Biochemist: A tryptophan in a loop beside a helix marks this site on phospholipase A2 from Arctia plantaginis.

The target: MMNLCTKWCGAGNIADGYEDLGTEIEADMCCRDHDNCPEVIPGGETRHNLTNTVFYSRLSCHCDNTFHRCLKSADTRAANIIGNIYFNALQTKCYRKDYPILKCTKRGGWFNTKCLAYSYDTKAEQQYQWFDVKEF

The starting nanobody: QVQLQESGGGLVQPGGSLRLSCIASGRTSDIYSVGWFRQVPGKERTFVSGILLLFDTTYYVNSVKGRFTISRDRAKNTVYLQMNSLKPEDTAVYYCAARDVYTNDPYWGQGTQVTVSS

The two are predicted to dock like this:
Amino acid sequence: MMNLCTKWCGAGNIADGYEDLGTEIEADMCCRDHDNCPEVIPGGETRHNLTNTVFYSRLSCHCDNTFHRCLKSADTRAANIIGNIYFNALQTKCYRKDYPILKCTKRGGWFNTKCLAYSYDTKAEQQYQWFDVKEF
Amino acid sequence: QVQLQESGGGLVQPGGSLRLSCIASGRTSDIYSVGWFRQVPGKERTFVSGILLLFDTTYYVNSVKGRFTISRDRAKNTVYLQMNSLKPEDTAVYYCAARDVYTNDPYWGQGTQVTVSS
Repeated sequence: MMNLCTKWCGAGNIADGYEDLGTEIEADMCCRDHDNCPEVIPGGETRHNLTNTVFYSRLSCHCDNTFHRCLKSADTRAANIIGNIYFNALQTKCYRKDYPILKCTKRGGWFNTKCLAYSYDTKAEQQYQWFDVKEF
Repeated sequence: QVQLQESGGGLVQPGGSLRLSCIASGRTSDIYSVGWFRQVPGKERTFVSGILLLFDTTYYVNSVKGRFTISRDRAKNTVYLQMNSLKPEDTAVYYCAARDVYTNDPYWGQGTQVTVSS
């Protein structure tokens, strides 16, 4: 898992000042919750018939969306750096069970490479699939 | 905080080549992505090519795949767009843009004209 968790940052190297300790604690809580996500596919592994082809872990969309909201709510320098790296720079995906995706119906993001909306085959059984993570 | 300077545009015949450069100055160490965009008068800017600097992951619009190559020189803080097999439809003002880890608003260069005429 790409653990950009500030528990390492918070525990090891964050003491730039009194106020910085407060901001690191808020980001660290987001990272700790994210690291404890039970819905994970480690790098190189296959779960739910989904193969994670990257070296770092990929999580359920529920956990990633919660992480996104947590970092936005914290709105600290550390939270914003972590959010930009995880959601924007990494170009990772999250997984969830849903009707099979037919196509991407709306694109966006910086390089117009992210899918913002999907159409589904609602006549088929739901299955686990990869989805683009939100932009931060 | 970041300033971008494009260069390398010009006039070229169909089938020719040009290399565009985008030199970044200022607080460049936190830039995580750089893209090339192009604009024809009366139309919106459109994506051409981009690079994510964490792993040098590259992206291209379909119309330039196999003809254009984006690359970077980390030491010179420069991103290049090598444009080969140029066609008249590649004629546009080319802009580079960058984003850093602190904000989502891109920094834009001033643009450089590329003209491919038969």

Structural biologist: Every structure and binding effect here is computed, not measured. Numbering runs sequentially along each chain. That tryptophan is Trp110; target residues Arg77 to Leu90, Gln91 and Phe111 also shape the site.

Biochemist: Take the nanobody replacements p.Tyr32Val and p.Gly50Ile. Tyr32 in CDR1 rests on target Asn88 and Ala89; Gly50 in CDR2 grazes target Phe111.

Structural biologist: The pair is predicted to impair binding severely. No reliable pose emerges, so lost ring packing or crowding at 50 are only guesses.

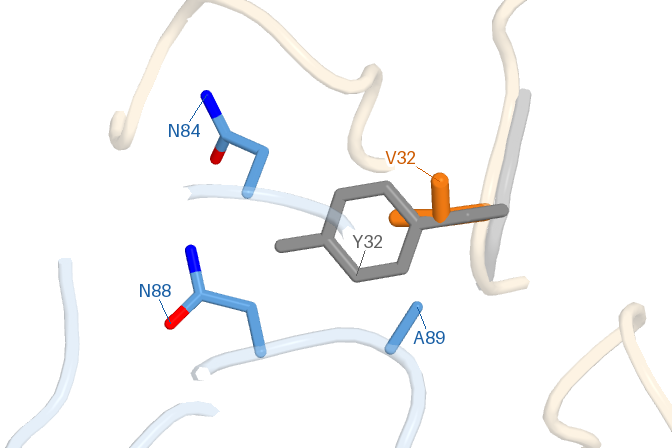
p.Tyr32Val overlaid on the earlier pose near target Asn88 and Ala89, with the old side chain gray, the new orange and target residues blue. Only one of the repeated predictions is pictured each time, with dashes for its possible hydrogen bonds; the text counts only contacts that most of the models share.

Biochemist: And p.Val34Met with p.Leu52Asn? Val34 in CDR1 skims target Phe111; Leu52 in CDR2 lies against Gln91 and Phe111.

Structural biologist: This is predicted to improve binding and becomes the working design. Asn52 hydrogen-bonds to target Gln91 and the Ala89 backbone, plausibly satisfying polar groups that leucine cannot. Met34 still only skims Phe111, though it may contribute.

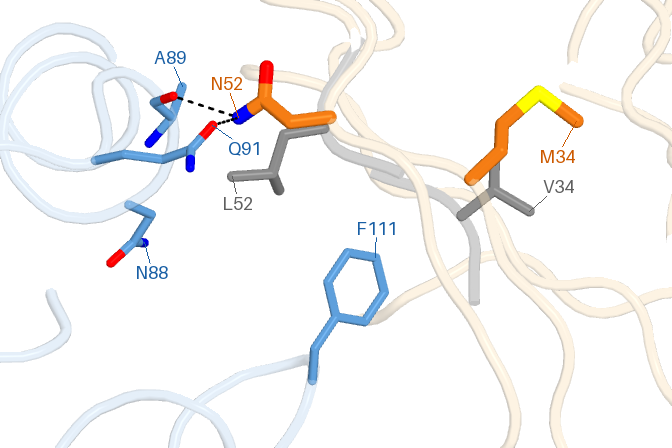
p.Leu52Asn and p.Val34Met with target Ala89, Gln91 and Phe111.

Biochemist: What about p.Ser33Ala, p.Thr57Asn and p.Arg99Leu? Ser33 hydrogen-bonds to target Trp110, Thr57 brushes Gln91, and CDR3's Arg99 touches Trp110 and salt-bridges Glu135.

Structural biologist: Together they are predicted to impair binding greatly. Ala33 and Leu99 still meet Trp110, but the hydrogen bond and salt bridge vanish, which may explain it. Asn57 makes no lasting contact.

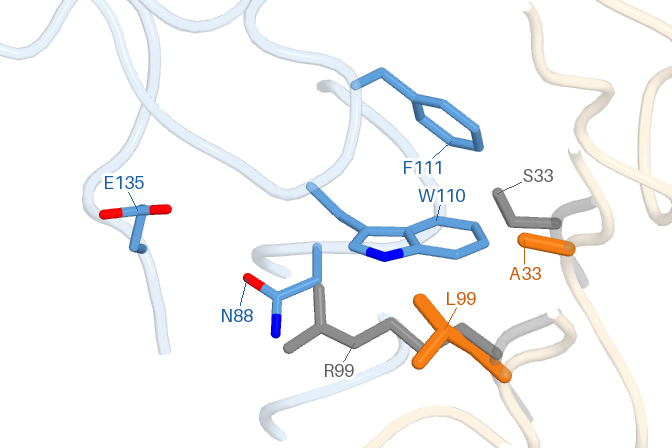
p.Arg99Leu and p.Ser33Ala with target Trp110, Phe111 and Glu135.

Biochemist: Suppose p.Ser33Val, p.Met34Val and p.Asn52Asp, where Ser33 and Asn52 make those hydrogen bonds and Met34 skims target Phe111.

Structural biologist: That combination is predicted to impair binding sharply. The pose shifts, and neither Val33 nor Asp52 keeps its hydrogen bonds. Aspartate cannot donate one as asparagine does, a possible cause.

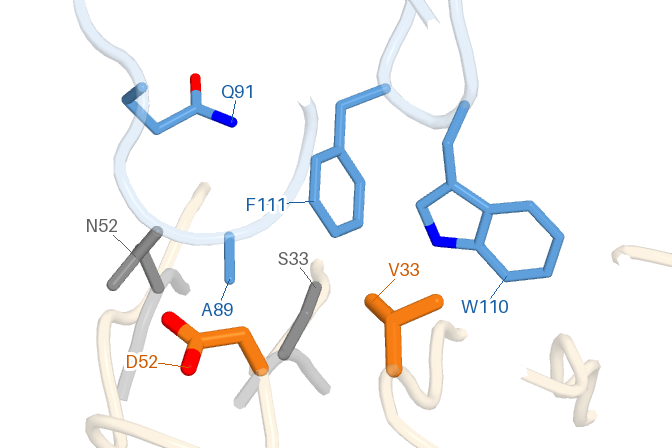
p.Ser33Val and p.Asn52Asp with target Ala89, Gln91 and Trp110.

Biochemist: How about p.Leu54Ile and p.Asp105Ser? Leu54 in CDR2 sits on target Ala89; Asp105 in CDR3 has no stable partner.

Structural biologist: Predicted binding is essentially unchanged, so the working design stands. Ile54 offers Ala89 a similar nonpolar surface, and Ser105 stays unengaged.

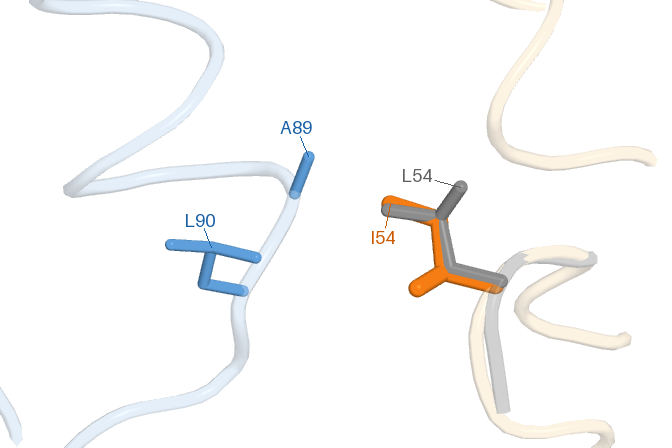
p.Leu54Ile beside target Ala89 and Leu90.

Biochemist: Consider p.Tyr32Asn, p.Gly50Ile and p.Val101Ser. Tyr32 covers target Asn88 and Ala89, Gly50 grazes Phe111, and CDR3's Val101 touches Ile85 while its backbone bonds to Asn84.

Structural biologist: These are predicted to impair binding badly, leaving no trustworthy pose. Serine probably suits the nonpolar Ile85 poorly, but changes at 32 and 50 again coincide, so the causes cannot be separated.

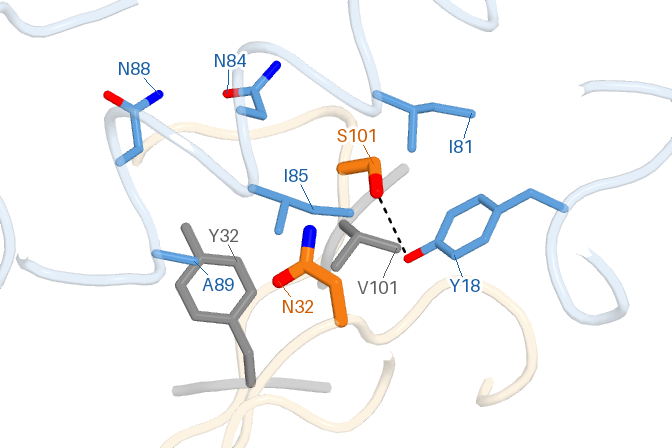
p.Val101Ser and p.Tyr32Asn near target Asn84, Ile85, Asn88 and Ala89.

Biochemist: And p.Leu54Ile, p.Ala97Met and p.Val101Ile? Leu54 meets target Ala89, CDR3's Ala97 meets Trp110, and Val101 meets Ile85 and Asn84.

Structural biologist: The trio is predicted to improve binding and is carried forward. In a shifted pose, Ile101 reaches both target Ile81 and Ile85, and nanobody Tyr32 gains Asn84 and Trp110, although Asn52 loses its Gln91 bond. Ile54 and Met97 touch only lightly. Fuller coverage of the helix may help.

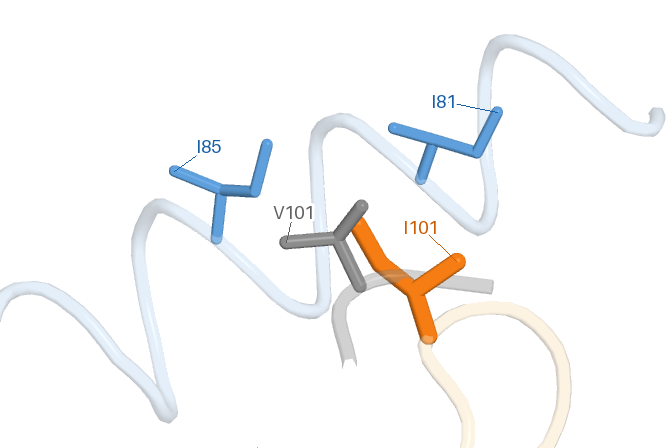
p.Val101Ile with target Ile81 and Ile85.

Biochemist: What of p.Ile51Ala, p.Phe55Leu and p.Pro106Ala? In CDR2, Ile51 skims target Phe111 and Phe55 covers Ala89 and Leu90; CDR3's Pro106 has no steady partner.

Structural biologist: They are predicted to improve binding, giving a new working design. Leu55 keeps target Leu90 while Ile54 settles onto Ala89, perhaps a neater fit. Ala51 and Ala106 add no contacts, and Tyr32 loses a hydrogen bond to Trp110, so the reason is unclear.

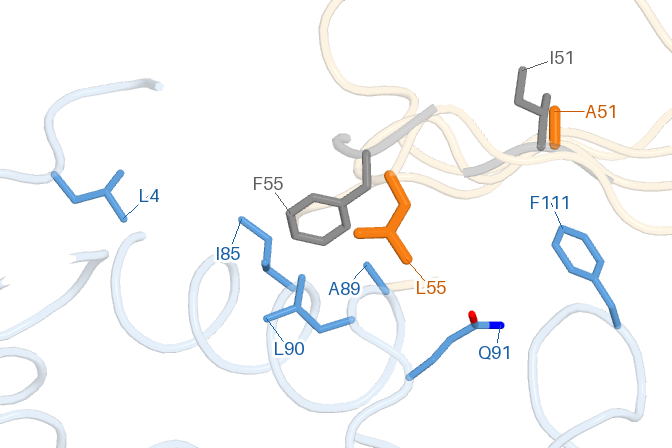
p.Phe55Leu and p.Ile51Ala with target Ala89, Leu90 and Phe111.

Biochemist: Then p.Ser33Gly, p.Met97Gly and p.Asp105Ser? Ser33 now leans on target Trp110, Met97 brushes Phe111, and Asp105 is unengaged.

Structural biologist: This set is predicted to impair binding heavily. Both glycines merely graze Trp110, and nanobody Tyr32 and Asn52 lose it, suggesting a looser fit around the ring.

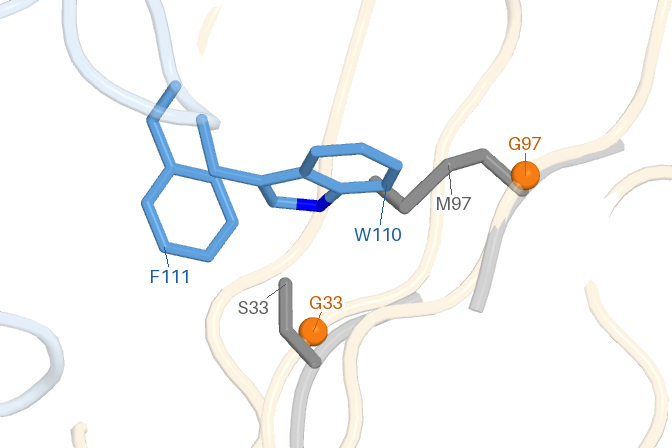
p.Ser33Gly and p.Met97Gly with target Trp110 and Phe111.

Biochemist: How do p.Tyr32Phe, p.Ile101Val and p.Asn104Asp fare? Tyr32 touches target Asn84, Ala89 and Trp110; Ile101 spans Ile81 and Ile85; CDR3's Asn104 hydrogen-bonds to Trp110.

Structural biologist: Though conservative, they are predicted to impair binding drastically, with no dependable pose. Valine served earlier designs, so the missing hydroxyl or added charge may matter more, but neither is isolated.

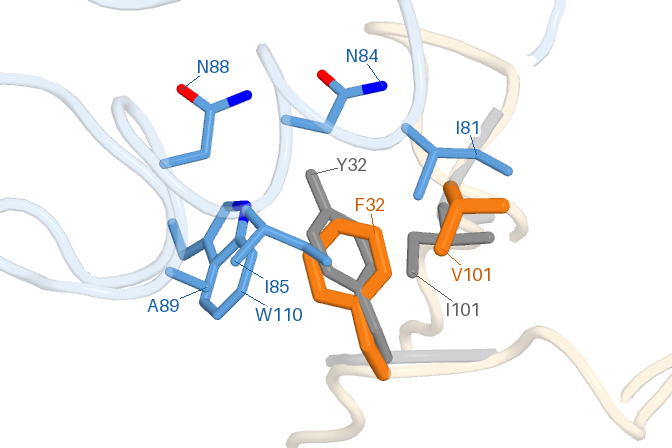
p.Tyr32Phe and p.Ile101Val overlaid on the earlier pose near target Ile81, Ile85, Ala89 and Trp110.

Biochemist: What about just p.Met97Gly and p.Asp105Ser, with Met97 brushing target Phe111 and Asp105 free?

Structural biologist: Those two are predicted to impair binding steeply. Nanobody Tyr32 and Ser33 leave Trp110, which meets Phe37, Ala106 and Trp108 instead. Since Ser105 looked harmless earlier, Gly97 is the likelier cause.

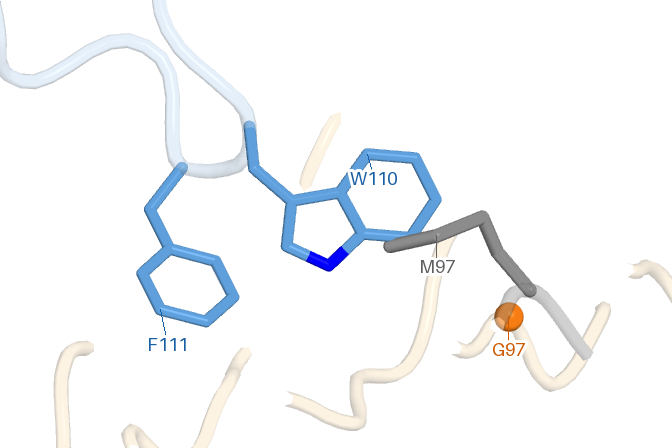
p.Met97Gly with target Trp110 and Phe111.

Biochemist: And p.Met97Gly with p.Asn104Ser, where Met97 skims target Phe111 and Asn104 bonds to Trp110?

Structural biologist: Again the change is predicted to impair binding greatly. Ser104 bonds to target Lys72 instead, and Tyr32 loses Asn84 and Trp110. Methionine may support its neighbours more than its slight contact suggests.

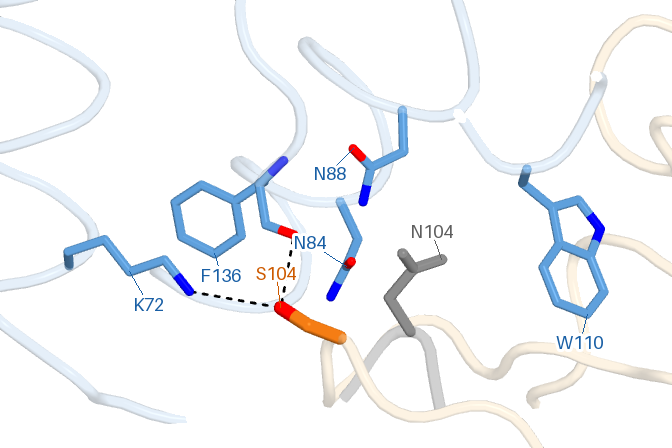
p.Asn104Ser with target Lys72 and Trp110.

Biochemist: Take p.Ser33Asp, p.Ala51Ile and p.Ala106Pro. Ser33 leans on target Trp110, Ala51 grazes Phe111, and Ala106 lacks a partner.

Structural biologist: These are predicted to impair binding, plainly but less severely. Asp33 meets Phe111 and Pro106 meets Trp110, which Tyr32 and Asn52 lose. A charge among aromatic rings may be costly, though the two reversions could also matter.

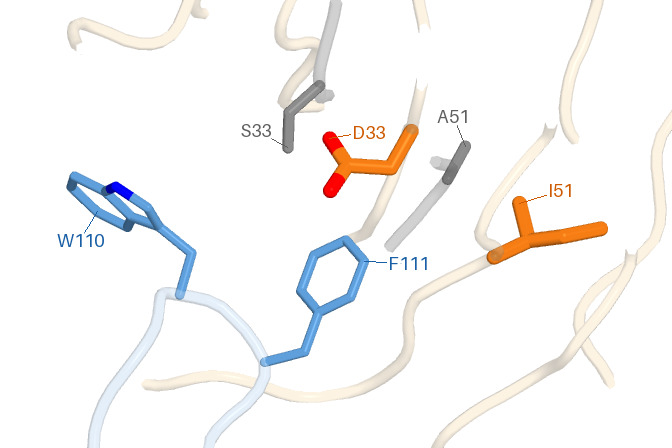
p.Ser33Asp and p.Ala51Ile with target Trp110 and Phe111.

Biochemist: What if p.Ser33Gly and p.Met97Gly come alone, removing side chains that touch target Trp110 and Phe111 respectively?

Structural biologist: Keeping Asp105 offers no rescue: the pair is predicted to impair binding severely. Tyr32 and Asn52 again lose Trp110, consistent with glycines supporting that arrangement poorly.

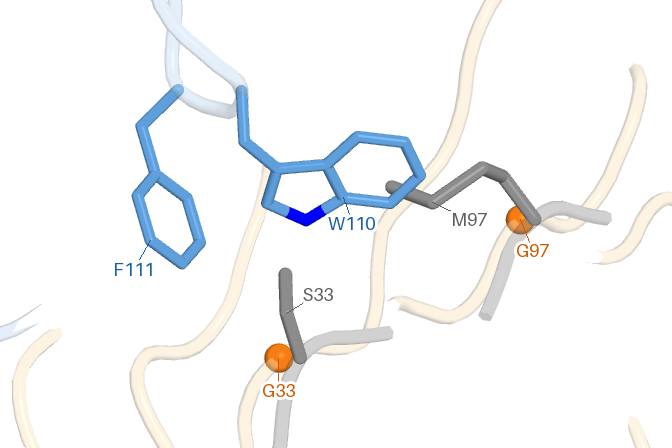
p.Ser33Gly and p.Met97Gly beside target Trp110 and Phe111.

Biochemist: And p.Ala51Ile, p.Ile54Phe and p.Met97Ala? Ala51 and Met97 skim target Phe111; Ile54 rests on Ala89.

Structural biologist: The three are predicted to impair binding strongly. Phe54 keeps Ala89 and Ala97 meets Trp110, but Tyr32 and Ser33 lose that ring, and nanobody Arg27 nears the like-charged target Arg77. Shortening 97 may again contribute.

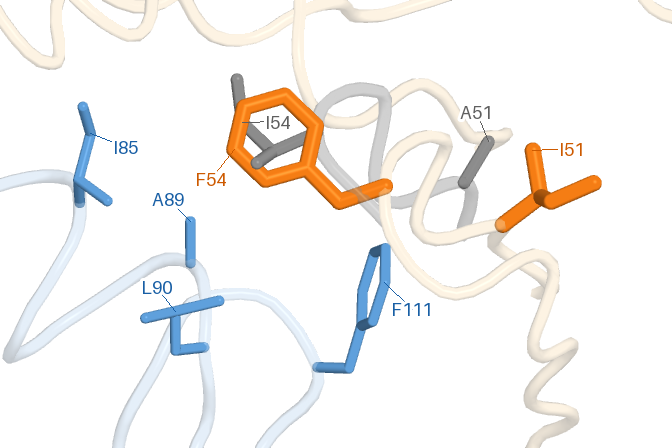
p.Ile54Phe and p.Ala51Ile with target Ala89, Leu90 and Phe111.

Biochemist: Which design comes out best?

Structural biologist: The working design carrying Met34, Ala51, Asn52, Ile54, Leu55, Met97, Ile101 and Ala106, with a confident modelled interface and far better predicted binding than the start.

Its sequence: QVQLQESGGGLVQPGGSLRLSCIASGRTSDIYSMGWFRQVPGKERTFVSGANLILDTTYYVNSVKGRFTISRDRAKNTVYLQMNSLKPEDTAVYYCMARDIYTNDAYWGQGTQVTVSS

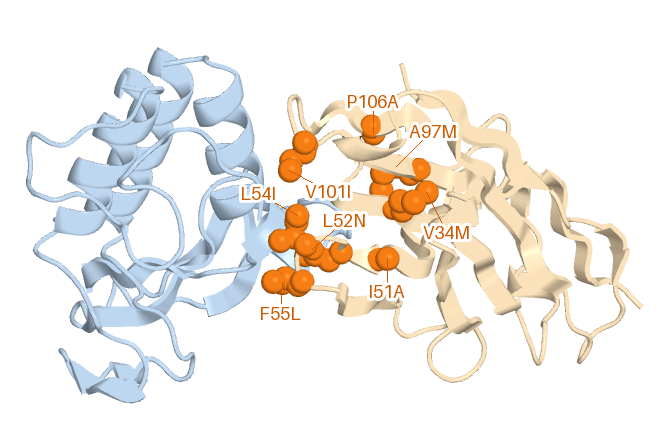
The final complex, target pale blue and nanobody pale orange, with changed side chains as orange spheres.

Biochemist: So what does this target want?

Structural biologist: The predictions favor surrounding target Trp110 with nanobody Tyr32, a small polar Ser33, Asn52, Arg99 and a hydrogen-bonding Asn104, with long, nonpolar Met97 nearby. Along the helix they favor aliphatic side chains: Ile101 on target Ile81 and Ile85, Ile54 on Ala89, and Leu55 on Leu90. Hydrogen bonds join nanobody Asn52 to the Ala89 backbone, Tyr59 to Gln91, and Tyr102 to Arg77, while Phe47 and Tyr59 cover Phe111.

They disfavor designs that replace Tyr32 or Ser33, shorten Met97, put isoleucine at 50, or put aspartate at 52 or 104. Because replacements always come in groups, each individual preference remains an inference.